# A minibinder along the edge of a STAS/SEC14 domain

An arginine at the very end of the target chain reaches into this binding site, which otherwise consists mainly of a strand edge and a neighboring helix. The target is a STAS/SEC14 domain-containing protein from Burkholderiales, and the binder has 65 residues. Nothing here comes from an experiment: all structures and outcomes are computed.

Target sequence: MSSGPALPPSRHPVVKPSFGRVSVGVHGRVMVSIAEGPFDAPLMAAVKRAVALAGKRLPADRRFGDLLEIRGSLQMDADALQELRASIDAFGSRGIVSLSTVFLVRPGLPGIERLPALMDIWRASRPVRRADNFETAWALVNADLAAAGLPTQEPPVRR

Starting binder: MVTYPIFLFRLSGNVIEISIQFTEDGTFDAELYDADGEQIDKVENMSEEELEEYLEELEEELEEE

Backbone model:
Amino acid sequence: MSSGPALPPSRHPVVKPSFGRVSVGVHGRVMVSIAEGPFDAPLMAAVKRAVALAGKRLPADRRFGDLLEIRGSLQMDADALQELRASIDAFGSRGIVSLSTVFLVRPGLPGIERLPALMDIWRASRPVRRADNFETAWALVNADLAAAGLPTQEPPVRR
Amino acid sequence: MVTYPIFLFRLSGNVIEISIQFTEDGTFDAELYDADGEQIDKVENMSEEELEEYLEELEEELEEE
């Protein structure tokens, strides 16, 4: 297996770029994200910036809940995964770490077998929970807020 | 329905949610939403550099008095 200085080309056609979407919002004390795969490194880099911007809406004490809904697929290449790890490390070094993170993932999501490894990235620094529907996910978020002595809150308007 | 023009209101005070999509043609779309779920801004077909400039501009508005 020869080693070259350049990254190997993707097996997918170059002219058909992957696409994905991530929305990030802060609602009261809860960061709510909806991540629709597949995920590549350019998207993840942009998302890091969006998280930093949305994070400016967090309360000054930085005590917050975190709800991450994943849709579409869990397809994520090695470069995207590295960007995600670097982003979580960067936020952690700045003291921006949620009280917990609740993953909202419906049964049957393509790539769902990768979810435990993905969740482990967050679990290194905070408790992590999983739910398969929004009502349960939000109840878990509120339970974690309450356990921290913080008021529970109403769910955000869903789009 | 009446919507507020983005240029008449600074984005910093109204933005609750930022949505970024990487499109199949290799460009980025961004959408901004307020607490009521109303879309405040939408920009399509940005290069990576254009997206970075857009987000920097938004950050500056969020920090201004």

In the starting model, the binder's first strand pairs with the target strand from G20 to V26, while the binder's helix lies against target R49, L53 and K56. Each step makes substitutions in the running best and is compared with it.

## The paired strand and nearby loops

Q: What follows from E to A at position 17 with D to V at position 25?

A: The pair ranks lower. Binder E17 hydrogen bonds to target S23 and forms a salt bridge with target R159, neither of which an alanine side chain can do. Binder D25 has no steady partner. The lost glutamate is a plausible cause, but the variant has no reliable pose and neither substitution is isolated.

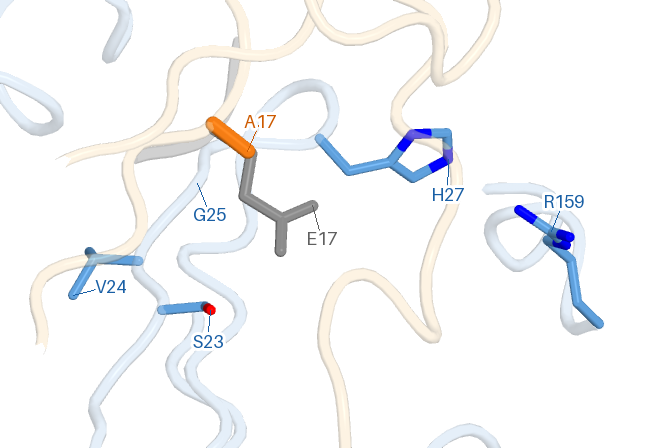
E to A at position 17 is shown near target S23 and R159, with the old side chain gray, the new one orange and target residues blue. Each close-up shows one of several predicted models, with close polar atoms joined by dashes; only those that persist from model to model count as bonds in the text.

Q: How does E to K at position 17 fare with I to V at position 18?

A: Together they are predicted to be severely damaging. Lysine brings a positive charge to the position facing target R159, and valine shortens a strand side chain that rests on target A50 and L53. Either could matter, and the model cannot place this binder with confidence.

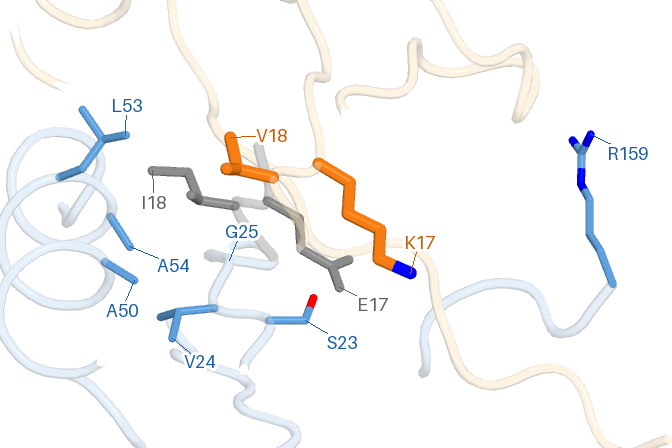
E to K at position 17 and I to V at position 18 appear with target S23, A50, L53 and R159.

Q: What about E to R at position 24?

A: It underperforms in silico. Binder E24 sits in a loop against target F19 and has no salt bridge to lose. The arginine variant's pose is uncertain, so the contacts leave the result unexplained.

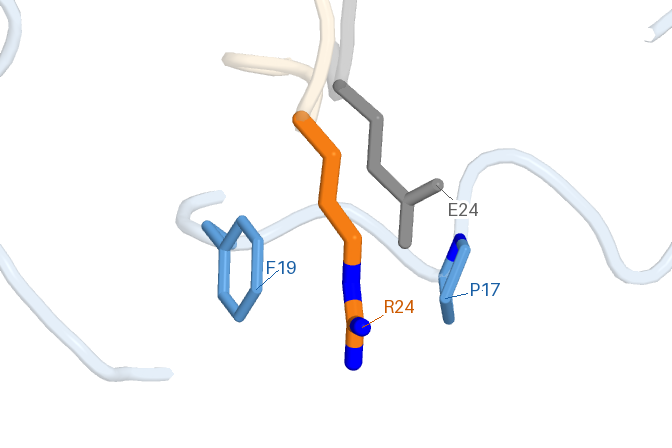
E to R at position 24 is shown beside target P17 and F19.

Q: What comes of I to V at position 16 with E to F at position 61?

A: The pair ranks higher and becomes the running best. Binder V16 keeps the backbone hydrogen bond to target V26 but gives up isoleucine's contact with target H27. Helix position 61 has no steady target contact before or after. Farther along the strand, binder Q21 gains a hydrogen bond to target S18, and binder F22 a backbone bond to target F19. Better strand pairing may explain the gain, though neither substitution can claim it alone.

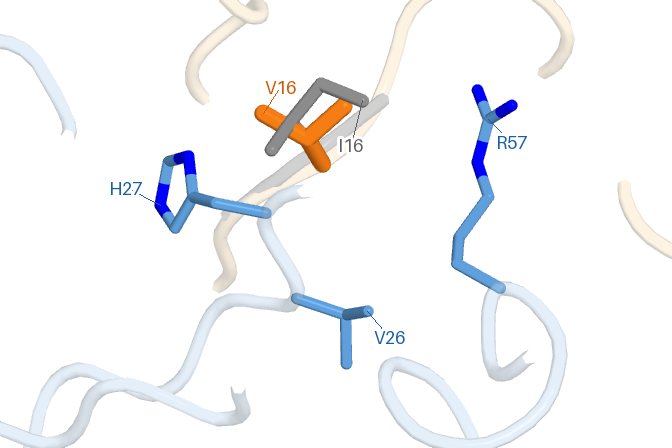
I to V at position 16 appears with target V26, H27 and R57.

Q: What is the effect of G to E at position 13 with L to H at position 62?

A: They are predicted to be tolerated, ranking about level, and are not carried forward. Loop position 13 bonds to target R57 through its backbone with either residue. On the binder helix, H62 loses leucine's contact with target L53, while E56 gains a salt bridge to target R49. Gains and losses may offset each other.

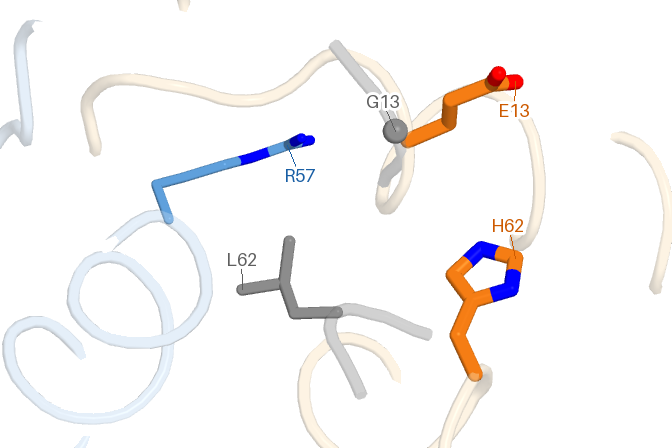
G to E at position 13 and L to H at position 62 are shown with target R57, the old binder laid onto the new pose.

Q: How do Q to N at position 21 and Y to M at position 33 perform?

A: They rank far lower, with no dependable pose. Binder Q21 hydrogen bonds to target S18 and R21, and the shorter asparagine may not reach them. Methionine removes the ring that the binder's second strand lays against target R159. Either loss could contribute.

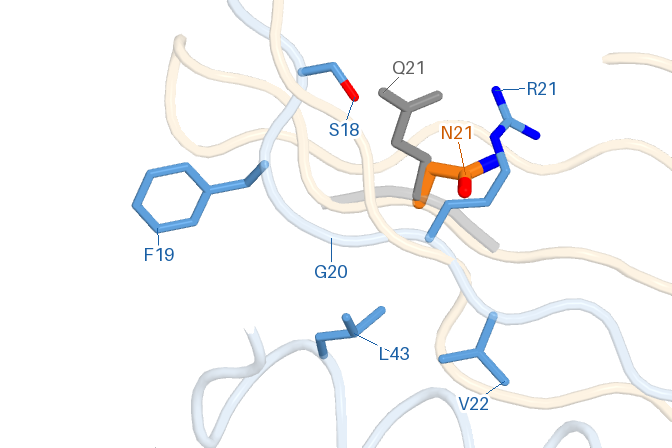
Q to N at position 21 appears with target S18 and R21, the variant laid onto the earlier design's pose.

Q: And Q to E at position 21 with F to A at position 22?

A: This combination is computed to be unfavorable. Binder E21 still touches target R21 but lacks glutamine's hydrogen bonds. Binder A22 retains the backbone bond to target G20 and contact with L43, while losing target F19, D40 and P42. This end of the strand seems less well anchored, with the blame undivided between the two.

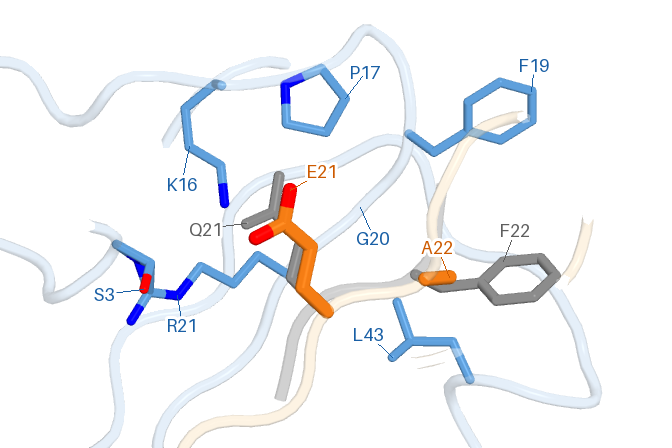
Q to E at position 21 and F to A at position 22 are shown among target F19, G20, R21 and L43.

## The binder helix

Q: What does E to D at position 63 do?

A: It outperforms the running best in silico and is carried forward. Both acids form a salt bridge with target K56 from near the binder's C-terminus. The shorter aspartate may hold that bridge with less flexibility, but the contacts show no difference that explains the gain.

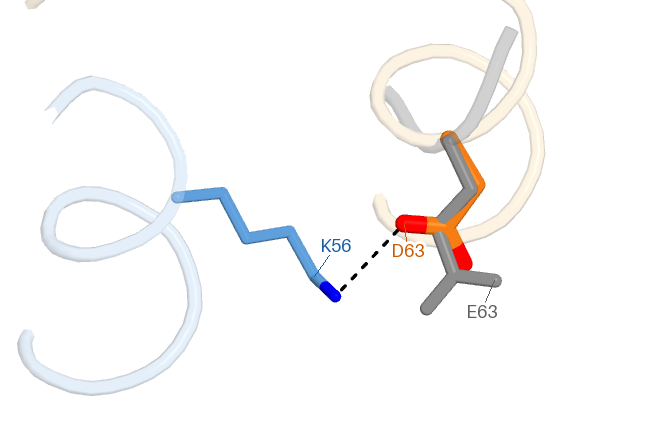
E to D at position 63 appears beside target K56.

Q: What happens with L to W at position 55?

A: Tryptophan is predicted to be advantageous and joins the running best. Leucine touches target R49 and L53, whereas the larger ring also covers target A46 and A50. These small alanines probably leave room for a broad nonpolar side chain. Binder I18 meanwhile trades contact with target A50 for A54.

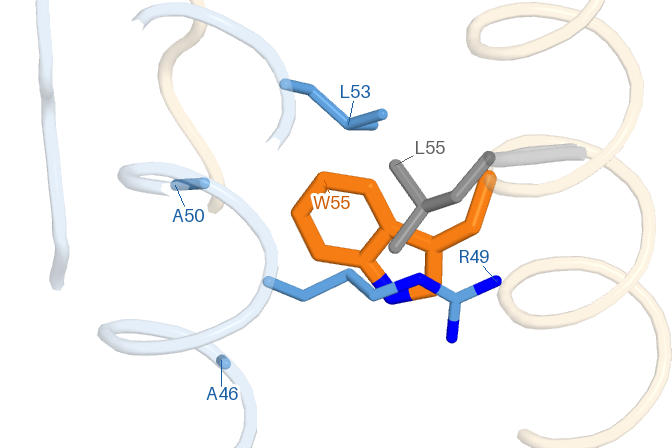
L to W at position 55 is shown against target A46, R49, A50 and L53.

## Side chains along the strand

Q: How does E to K at position 17 fare alone?

A: It is computed to be strongly unfavorable. Binder K17 still touches target G25, but the hydrogen bond to target S23 and the salt bridge to R159 disappear. Binder Y33 and G37 also lose contact with that arginine. The acid appears to hold the target's tail in place, which fits the earlier alanine result too.

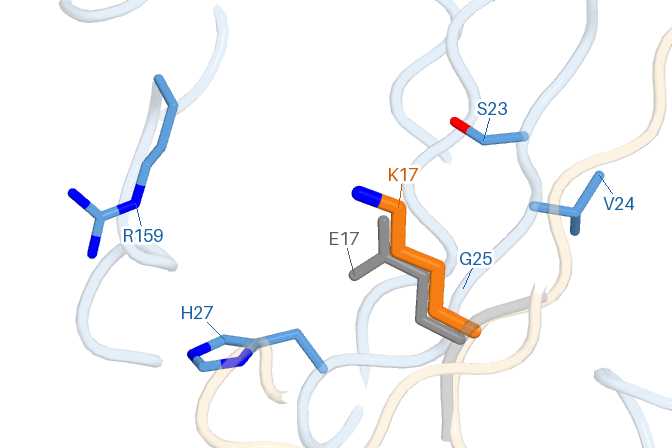
E to K at position 17 appears with target S23, G25 and R159.

Q: What results from F to R at position 22?

A: The ranking is essentially unchanged, and phenylalanine stays. Binder R22 keeps the backbone bond to target G20 and still lies against target F19, P42 and L43. It loses the backbone bond to F19 and contact with A46, but adds a salt bridge to target D40. A long side chain can apparently stand in for the ring.

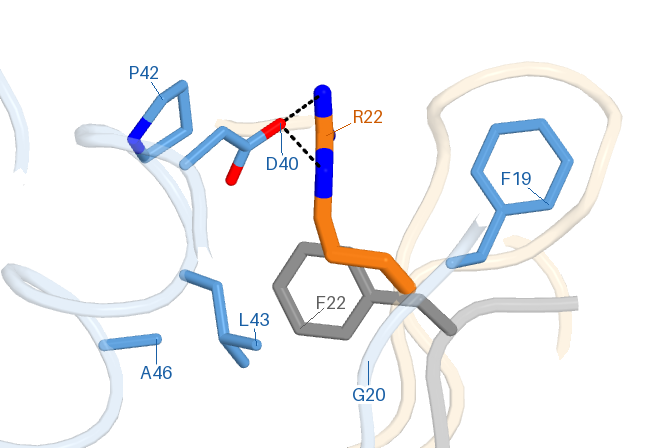
F to R at position 22 is shown with target F19, D40, P42 and L43.

Q: What does I to V at position 18 do by itself?

A: It ranks far lower. Binder I18 pairs its backbone with target V24 and extends its side chain to target L53 and A54. Valine is just one carbon smaller, yet no trustworthy pose emerges. Isoleucine's extra reach may be needed to fill the space between target strand and helix.

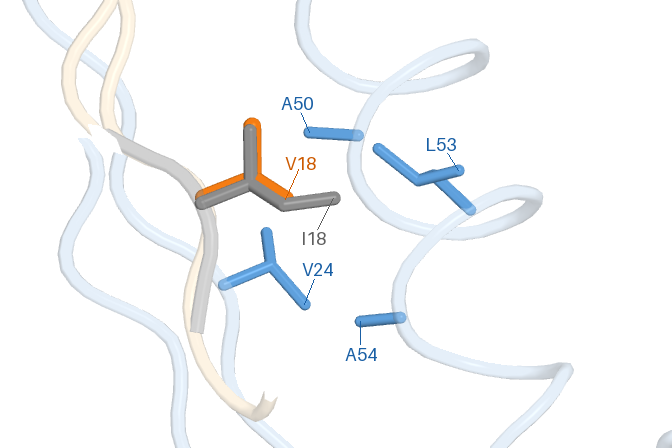
I to V at position 18 appears with target V24, A50, L53 and A54.

Q: What about Q to E at position 21 with E to T at position 59?

A: The pair underperforms badly in silico, and its placement is uncertain. Binder Q21 now hydrogen bonds to the backbone of target G20, and glutamate lacks its amide donor. Threonine shortens and neutralizes a helix residue touching target L53. This step cannot separate the two effects.

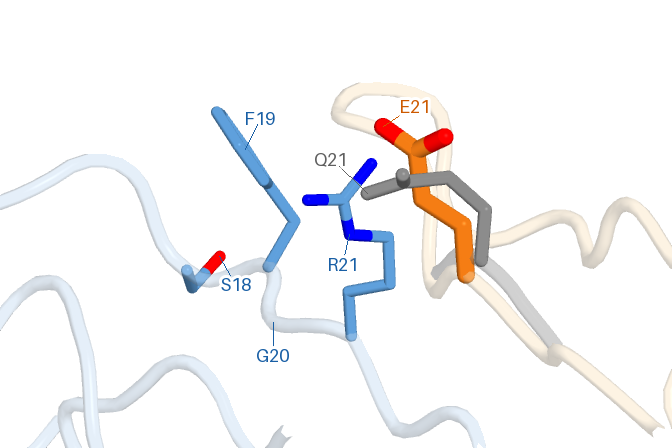
Q to E at position 21 is shown near target S18, G20 and R21.

Q: How does I to E at position 20 perform?

A: It is predicted to be highly damaging. The backbone bond to target V22 survives, and binder E20 even gains a salt bridge with target R49. However, binder E52 loses its own bridge to that arginine, and binder Q21 its bond to target G20. The new acid seems merely to take over an existing partner while putting charge in a largely nonpolar spot.

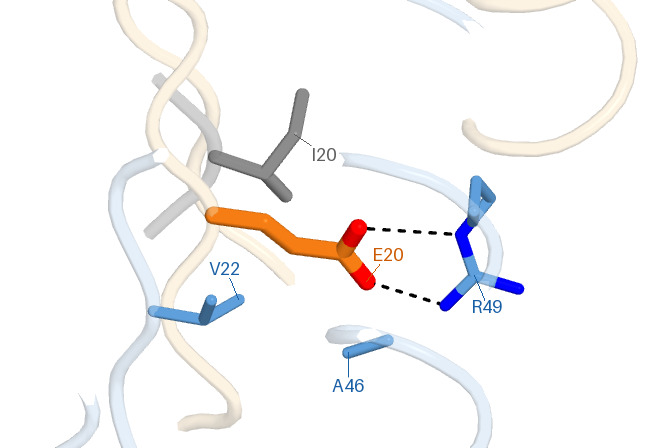
I to E at position 20 appears with target V22, A46 and R49.

## Around the target helix

Q: What is the effect of E to T at position 59 alone?

A: The design ranks much lower. Binder E59 lies against target L53, while T59 touches target K56 instead. Threonine removes negative charge near target R49 and K56, both bridged by this glutamate in the starting model, and its branched side chain suits helices poorly. Either may contribute, and this substitution could account for the earlier pair's decline.

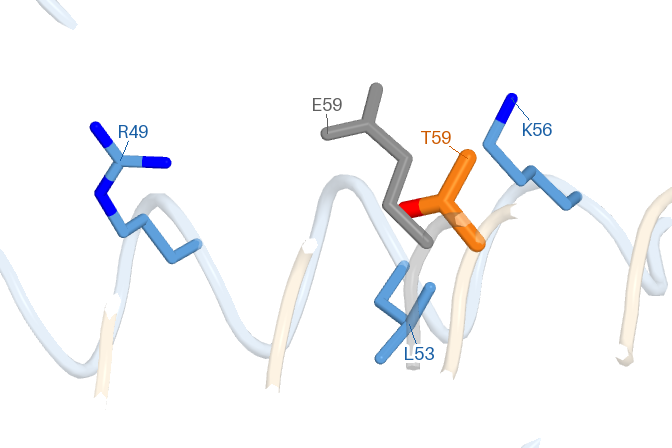
E to T at position 59 is shown with target R49, L53 and K56.

Q: What comes of N to L at position 14 with L to A at position 62?

A: They are computed to be unfavorable. Loop position 14 only grazes target R57 with either residue. Binder A62 keeps contact with target K56 but loses L53, as does binder E59. Thinner packing may contribute, but the histidine variant lost position 62's contact with L53 without falling, so the cause remains open.

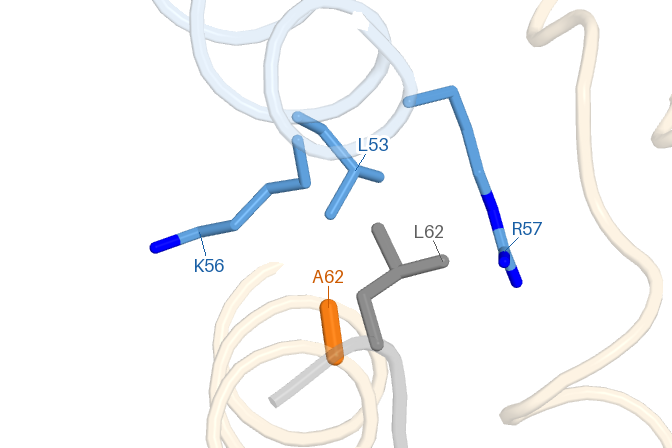
L to A at position 62 appears near target L53, K56 and R57.

Q: And G to M at position 13 with N to L at position 14?

A: This pair underperforms in silico. Binder M13 and S12 gain backbone hydrogen bonds to target R57, which binder L14 scarcely reaches, so the contacts do not explain the decline. Leucine at position 14 is shared with the previous step but is never tested alone.

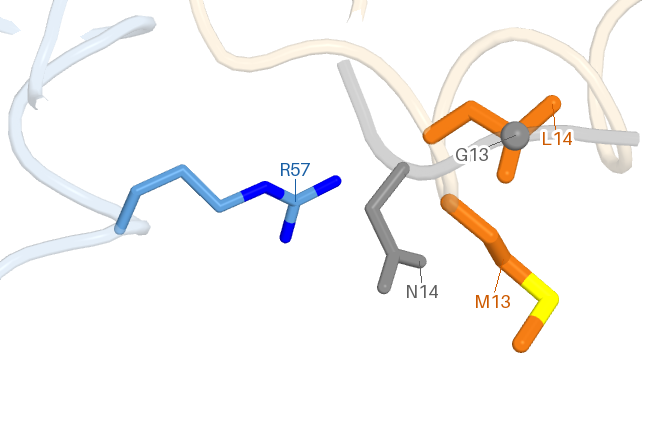
G to M at position 13 and N to L at position 14 are shown beside target R57.

Q: What follows from I to V at position 18 with W to L at position 55?

A: The result ranks far lower, without a credible pose. Both substitutions shrink side chains that meet at target L53, and leucine gives up the ring that covers target A46 and A50. Since valine at position 18 causes a large drop alone, the leucine's share is unclear.

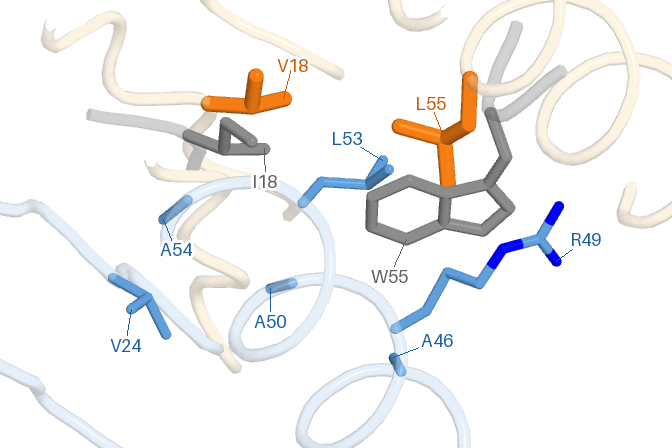
I to V at position 18 and W to L at position 55 appear with target A46, A50, L53 and A54, the variant laid onto the earlier design's pose.

## What the target wants

The best design overall carries I to V at position 16, L to W at position 55, E to F at position 61 and E to D at position 63. It ranks far higher than the start, and its interface is modelled with confidence.

Final binder: MVTYPIFLFRLSGNVVEISIQFTEDGTFDAELYDADGEQIDKVENMSEEELEEYWEELEEFLDEE

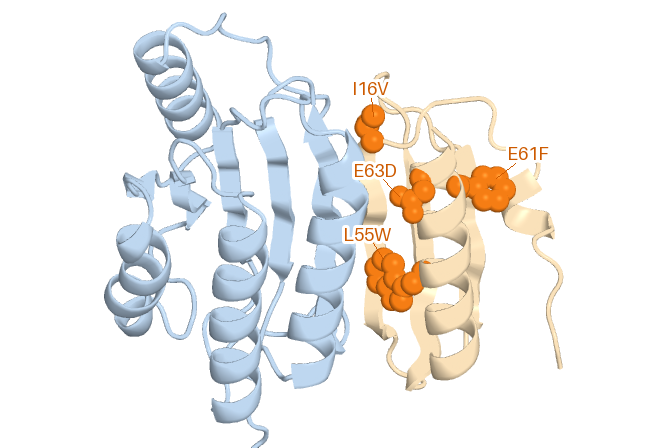
The whole final complex shows the target in pale blue and the binder in pale orange, with side chains that differ from the start as orange spheres.

The predictions favor a binder strand whose positions 16, 18, 20 and 22 pair with target V26, V24, V22 and G20. Along it, they favor glutamate at 17 for target S23 and R159, isoleucine at 18 and 20, and a large side chain at 22, either phenylalanine or arginine. Glutamine at 21 appears worth keeping, although it is only ever replaced alongside another residue.

On the binder helix, they favor tryptophan at 55 over target A46, A50 and L53, glutamate at 59, and aspartate at 63 facing target K56. Binder E52 supplies the modelled partner for target R49.

The clearest substitutions to avoid are lysine at 17, valine at 18, glutamate at 20 and threonine at 59, with arginine at 24 also predicted to be unfavorable. In these models, a new salt bridge does not guarantee a gain, and charge seems best placed around a well-filled nonpolar center.